Student: The target is the crossover junction endodeoxyribonuclease RusA: MILELPYPPSVNTYWRANGKRRFISKEGVLFKTAVQAICFRDKVGSFGDARLSVNIYIHPRSRRIFDLDNCLKAILDALMSAGVYDDDSQIDMLSIARSTPKPGGSAVVTISEYGTKG

The starting nanobody, numbered sequentially along its chain, is: QVQLVESGGGLVQAGGSLRLSCAVSGRTLNIIAMGWFRQAPGKEREFVATIFVELGFRLYADSVKGRFTISRDTAKNMVFLQMNSLKIEDTALYYCAVLTGPVSFGSFGAEGSAYWGQGTQVTVSS

Tutor: Every structure and outcome here comes from computation, not from measured binding.

Student: The first step mutates the binder from F to Y at position 57 and L to V at position 99. F57, in CDR2, rests on the target's P6, A34 and I38, while L99, in CDR3, grazes T33. What happens?

Tutor: The variant is predicted to bind more weakly and has no reliable pose. A hydroxyl may suit that nonpolar patch poorly, but either mutation could be responsible.

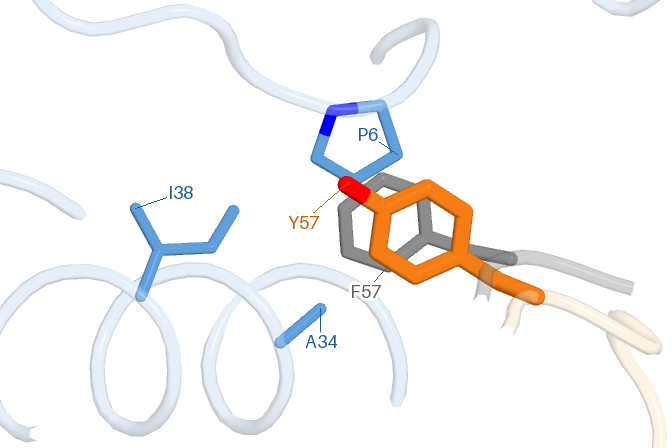
F to Y at position 57 beside P6, A34 and I38, with the old side chain gray, the new one orange and target residues blue. The close-ups each come from a single predicted structure, whose polar contacts are dashed; some don't hold up in repeat predictions, and the text doesn't count them.

Student: What about I to T at position 32 with F to L at position 105? I32, in CDR1, touches the target's L30 and T33, and F105, in CDR3, lies against A37 and F40.

Tutor: The pair is predicted to be deleterious, and the binder's placement becomes uncertain. Both mutations shrink side chains at the interface, possibly costing hydrophobic packing.

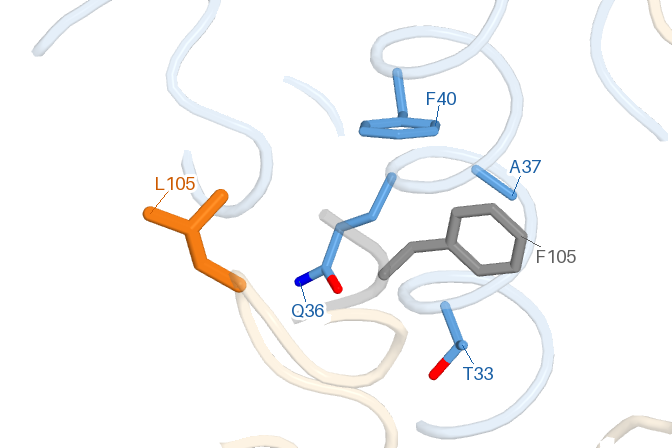
F to L at position 105, with target T33, Q36, A37 and F40.

Student: Next come I to S at position 32 and L to F at position 55, where CDR2 meets the target's L30.

Tutor: Weaker binding is predicted, with no dependable pose. Serine may be too small and polar to replace I32, though this step cannot separate the mutations.

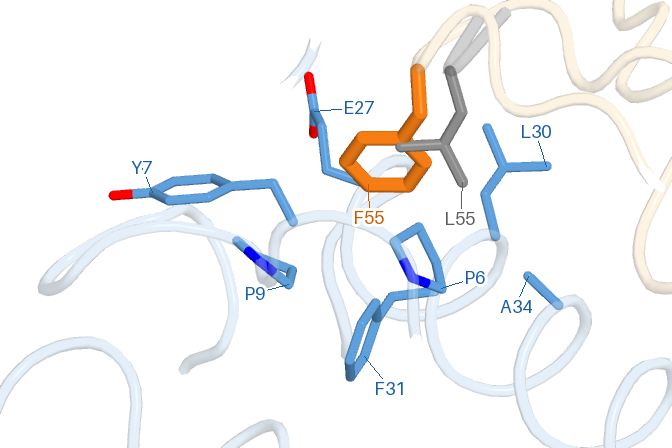
L to F at position 55, near target P6, L30 and A34.

Student: And F to E at position 57 alone, replacing the ring against P6, A34 and I38?

Tutor: That is predicted to be deleterious, leaving the pose unresolved. Burying a charge against nonpolar residues is probably costly.

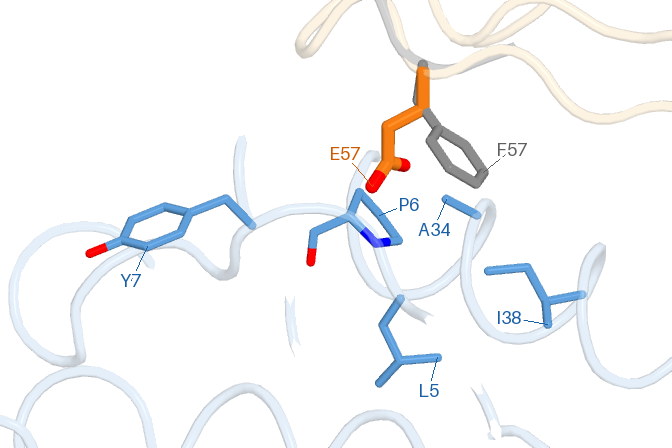
F to E at position 57, with target P6, A34 and I38.

Student: Now L to I at position 59 and G to P at position 106. L59, in CDR2, contacts A37, I38 and R41; G106, in CDR3, has no lasting target contact.

Tutor: This variant is predicted to bind far more tightly and becomes the best design so far. I59 touches A37, F40 and R41, while P106 and the framework's F47 also meet the target's F40. The binder's N30 reaches K26, and F57 trades P6 for A37. Enclosing the F40 ring probably helps, and proline may stiffen the loop.

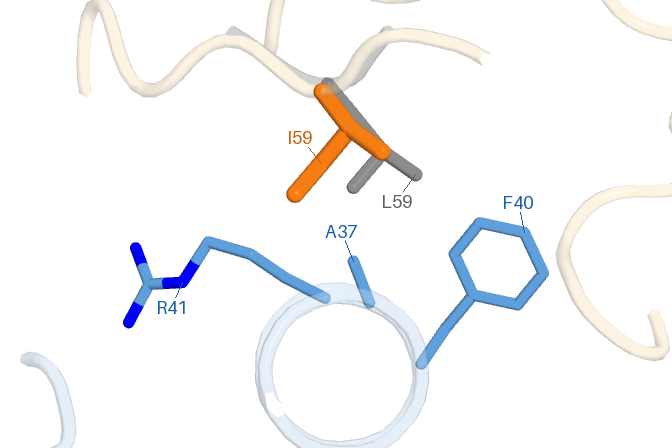
L to I at position 59, with target A37, F40 and R41.

Student: On that design, what about E to L at position 54 and F to Y at position 105? E54, in CDR2, brushes the target's L30. F105 lies on Q36, A37 and F40, and makes a backbone hydrogen bond with Q36.

Tutor: Predicted binding is much weaker, and no convincing pose emerges. Either losing the charge or adding the hydroxyl could be the cause.

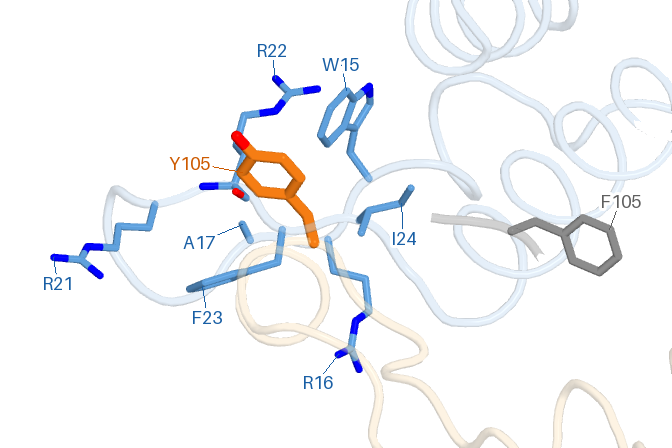
F to Y at position 105, with target residues including W15, R16 and F23.

Student: Then F to Y at position 57 and G to R at position 101? F57 now contacts A37 and I38, and G101, in CDR3, skims V29.

Tutor: Together they are predicted to be strongly deleterious, without a trustworthy pose. Arginine may crowd the loop, or tyrosine's hydroxyl may lack a partner.

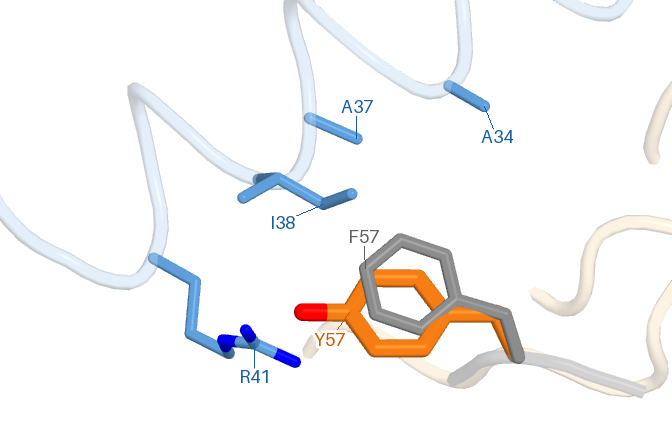
F to Y at position 57, with target A34, A37, I38 and R41.

Student: How about I to A at position 31, a CDR1 residue without stable target contact, and G to L at position 101, beside V29?

Tutor: The model expects weaker binding. L101 finds no lasting contact, and A31 only grazes K26. The binder's L29 and I32 engage K26 as N30 leaves it, while F57 loses A37 and I59 loses F40. The binder seems to shift at the expense of its central packing.

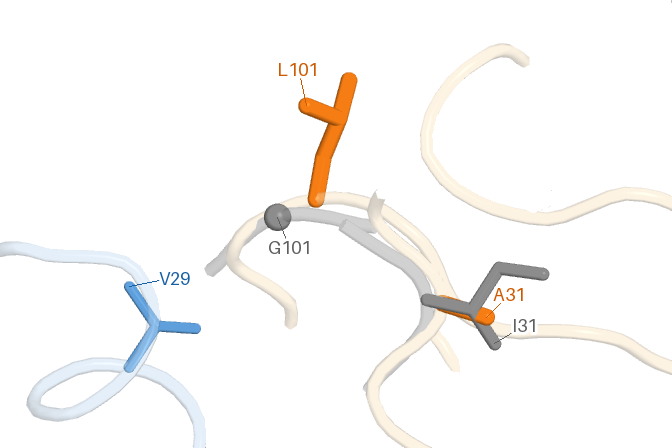
G to L at position 101 and I to A at position 31, with target V29.

Student: Suppose we take E to M at position 54, at the edge of the target's L30, and F to W at position 105, against Q36, A37 and F40.

Tutor: That is predicted to bind far more weakly. M54 settles against L30, W105 keeps those neighbors, and N30 hydrogen bonds to K26. However, I59 loses F40, the backbone bond from 105 to Q36 is absent, and the binder's K65 nears the like-charged K43. The larger ring may disturb the fit, or the missing glutamate may matter.

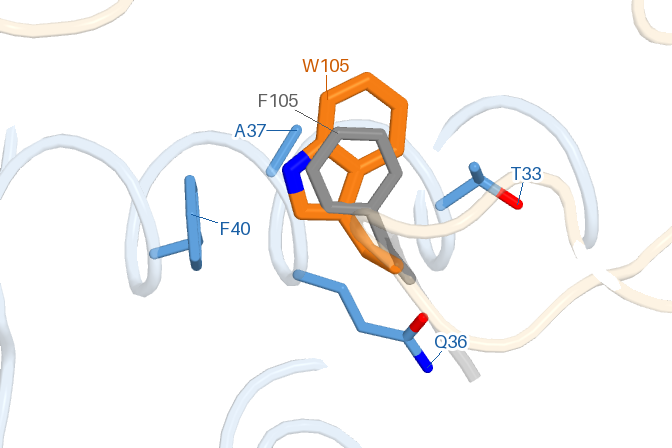
F to W at position 105, with target T33, Q36, A37 and F40.

Student: What does E to L at position 54 do by itself, given how lightly E54 touches L30?

Tutor: It is predicted to be strongly deleterious, and the pose becomes unreliable. So this mutation could account for the earlier result with Y105. That light contact doesn't explain the loss; perhaps the charge complements the target's K26.

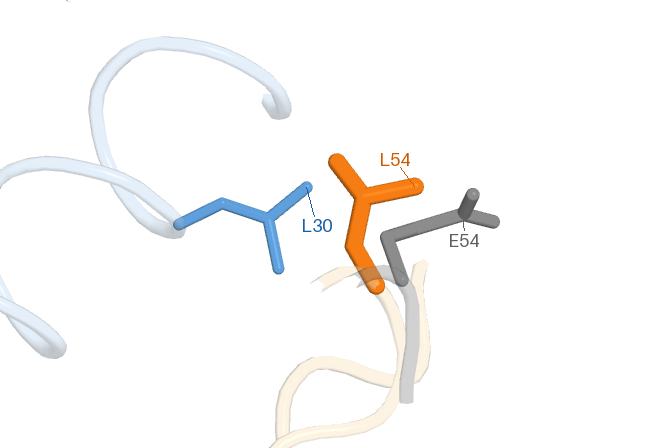
E to L at position 54, with target L30.

Student: Next are L to Q at position 99, which grazes T33, and F to L at position 105, which covers Q36, A37 and F40.

Tutor: Binding is predicted to weaken. Q99 has no persistent contact, and L105 keeps the backbone bond to Q36 but packs only against A37. Elsewhere E54 forms a salt bridge with K26, V103 meets T33, and L55 loses P6. Leucine may be too small to reach F40, though Q99 could contribute.

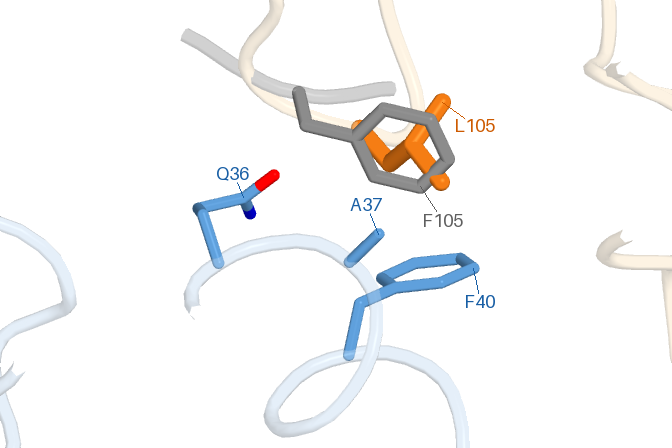
F to L at position 105, with target Q36, A37 and F40.

Student: And I to H at position 59, where isoleucine sits among A37, F40 and R41?

Tutor: Much weaker binding is predicted, with no settled pose. A flat, polar ring probably fits poorly where a branched hydrocarbon sat.

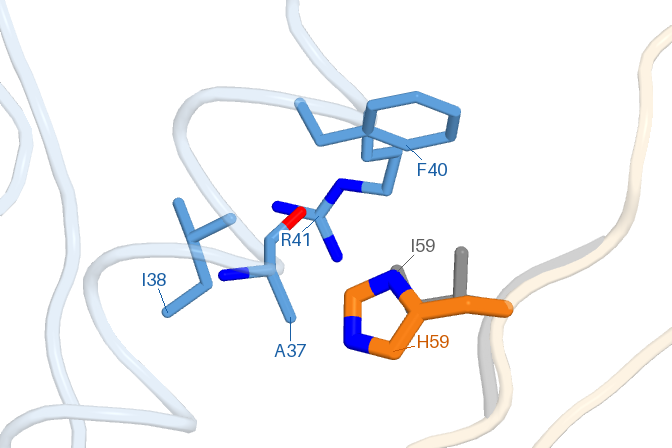
I to H at position 59, with target A37, I38, F40 and R41.

Student: What about F to L at position 57, on A37 and I38, with S to N at position 104, where CDR3 brushes Q36?

Tutor: The pair is predicted to be beneficial, giving a new best design so far. L57 holds on to I38, and N104 still only skims Q36. Position 57 apparently doesn't need a ring, but the contacts neither explain the gain nor show which mutation supplies it.

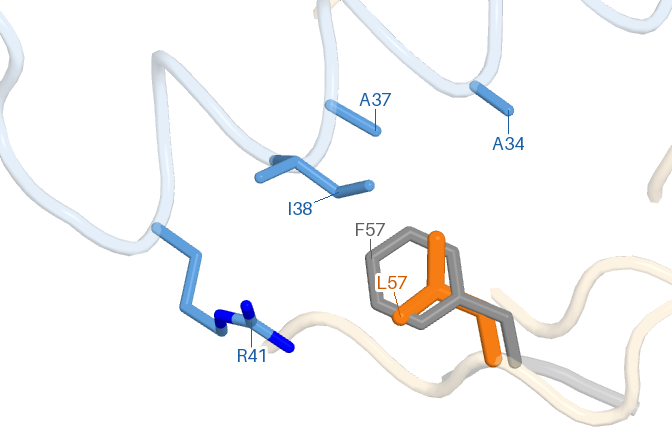
F to L at position 57, with target A34, A37, I38 and R41.

Student: From there, take I to T at position 32 and F to W at position 52. I32 now touches the target's V29 and L30, and F52, in CDR2, lies over T33, A34 and A37.

Tutor: This variant is predicted to bind far more weakly and cannot be placed reliably. Tryptophan may be too bulky against the helix, and threonine offers less nonpolar surface.

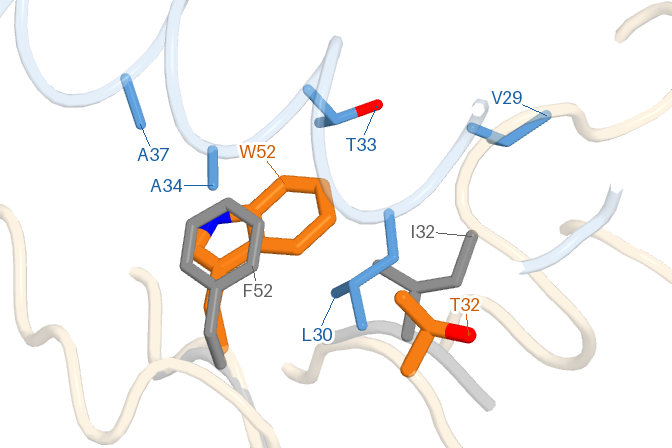
F to W at position 52 and I to T at position 32, with target V29, L30, T33, A34 and A37.

Student: Now N to D at position 30, where CDR1 rests on K26, and I to L at position 59, among A37, F40 and R41?

Tutor: The combination is predicted to be strongly deleterious. D30 barely reaches K26, and L59 keeps A37 and R41 but loses F40. I32 picks up K26 and F52 picks up L30, which seemingly cannot compensate.

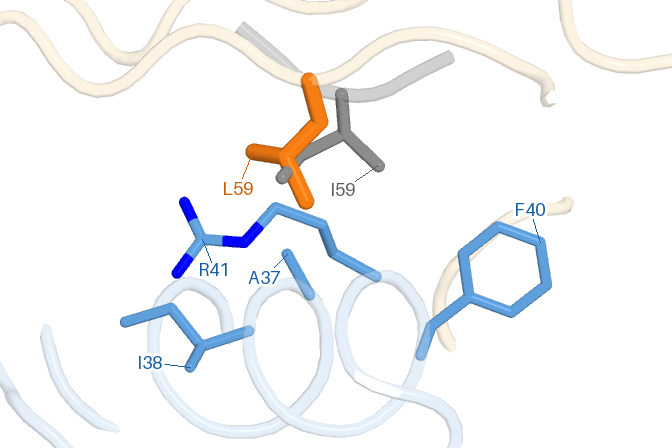
I to L at position 59, with target A37, I38, F40 and R41.

Student: What if N to D at position 30, against K26, comes alone?

Tutor: It is predicted to be neutral, so N30 stays. D30 again only grazes K26, and I32 and F52 gain the same contacts. This points to L59 as the previous step's problem, and suggests that isoleucine's shape suits the space beside F40.

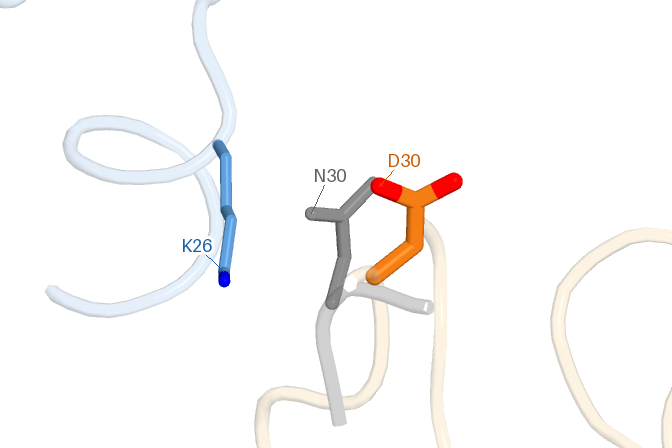
N to D at position 30, with target K26.

Student: And L to F at position 55 alone, with L55 touching the target's P6 and L30?

Tutor: It is predicted to bind more tightly and becomes the best design so far. F55 keeps both neighbors and adds A34, probably filling the nonpolar patch better. Its earlier result alongside S32 may therefore reflect the serine or the different background.

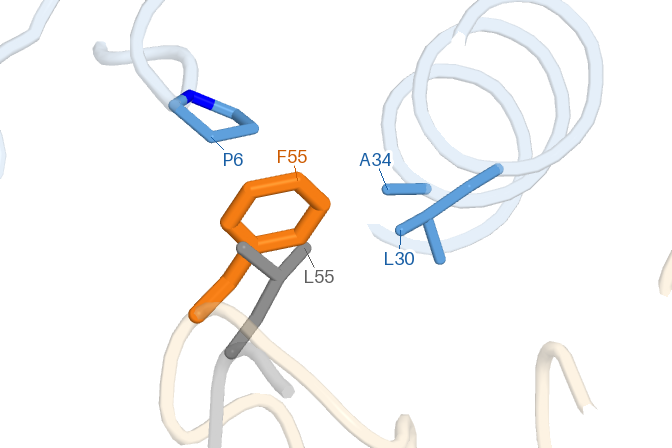
L to F at position 55, with target P6, L30 and A34.

Student: What about F to W at position 55, over P6, L30 and A34?

Tutor: Predicted binding is about the same, so F55 stays. W55 touches the same residues, and the binder's V53 gains L30. There seems to be room for a larger ring but no advantage.

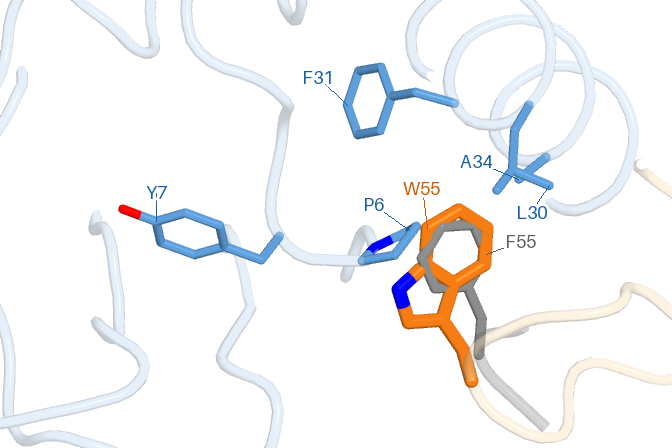
F to W at position 55, with target P6, Y7, L30, F31 and A34.

Student: Which design comes out best overall?

Tutor: The one carrying F55, L57, I59, N104 and P106, which has a confidently modelled interface and is predicted to bind far more tightly than the start: QVQLVESGGGLVQAGGSLRLSCAVSGRTLNIIAMGWFRQAPGKEREFVATIFVEFGLRIYADSVKGRFTISRDTAKNMVFLQMNSLKIEDTALYYCAVLTGPVNFPSFGAEGSAYWGQGTQVTVSS

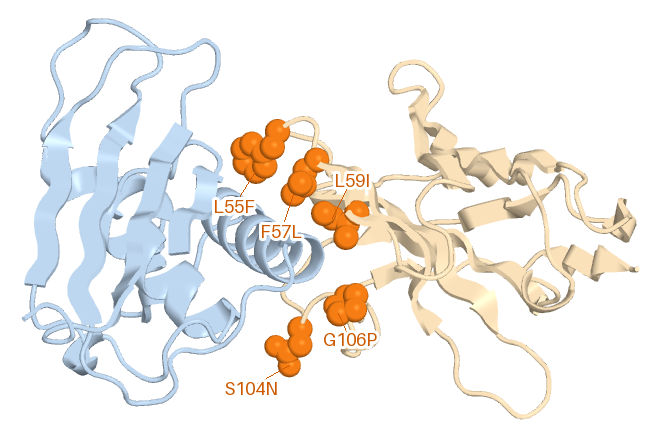
The whole final complex, with the target pale blue, the binder pale orange and side chains that differ from the start as orange spheres.

Student: So what does this target want from a binder?

Tutor: The predictions favor close nonpolar packing along its helical face from K26 to R41. The target's F40 is surrounded by the binder's F47, I59, F105 and P106, with isoleucine preferred at 59. F52 covers T33, A34 and A37, an aromatic ring at 55 spans P6, L30 and A34, and L57 meets A34 and I38. I32 and P102 cover V29, with I32 also on L30. Polar anchors come from the backbone bonds of V103 and F105 with Q36, and from D62's salt bridge with K43.

The predictions also favor keeping E54, and avoiding glutamate at 57 and histidine or leucine at 59. Small polar residues at 32, tyrosine at 57, tryptophan at 52 and replacements for L99, G101 or F105 look unfavorable too, though those appear only in paired mutations.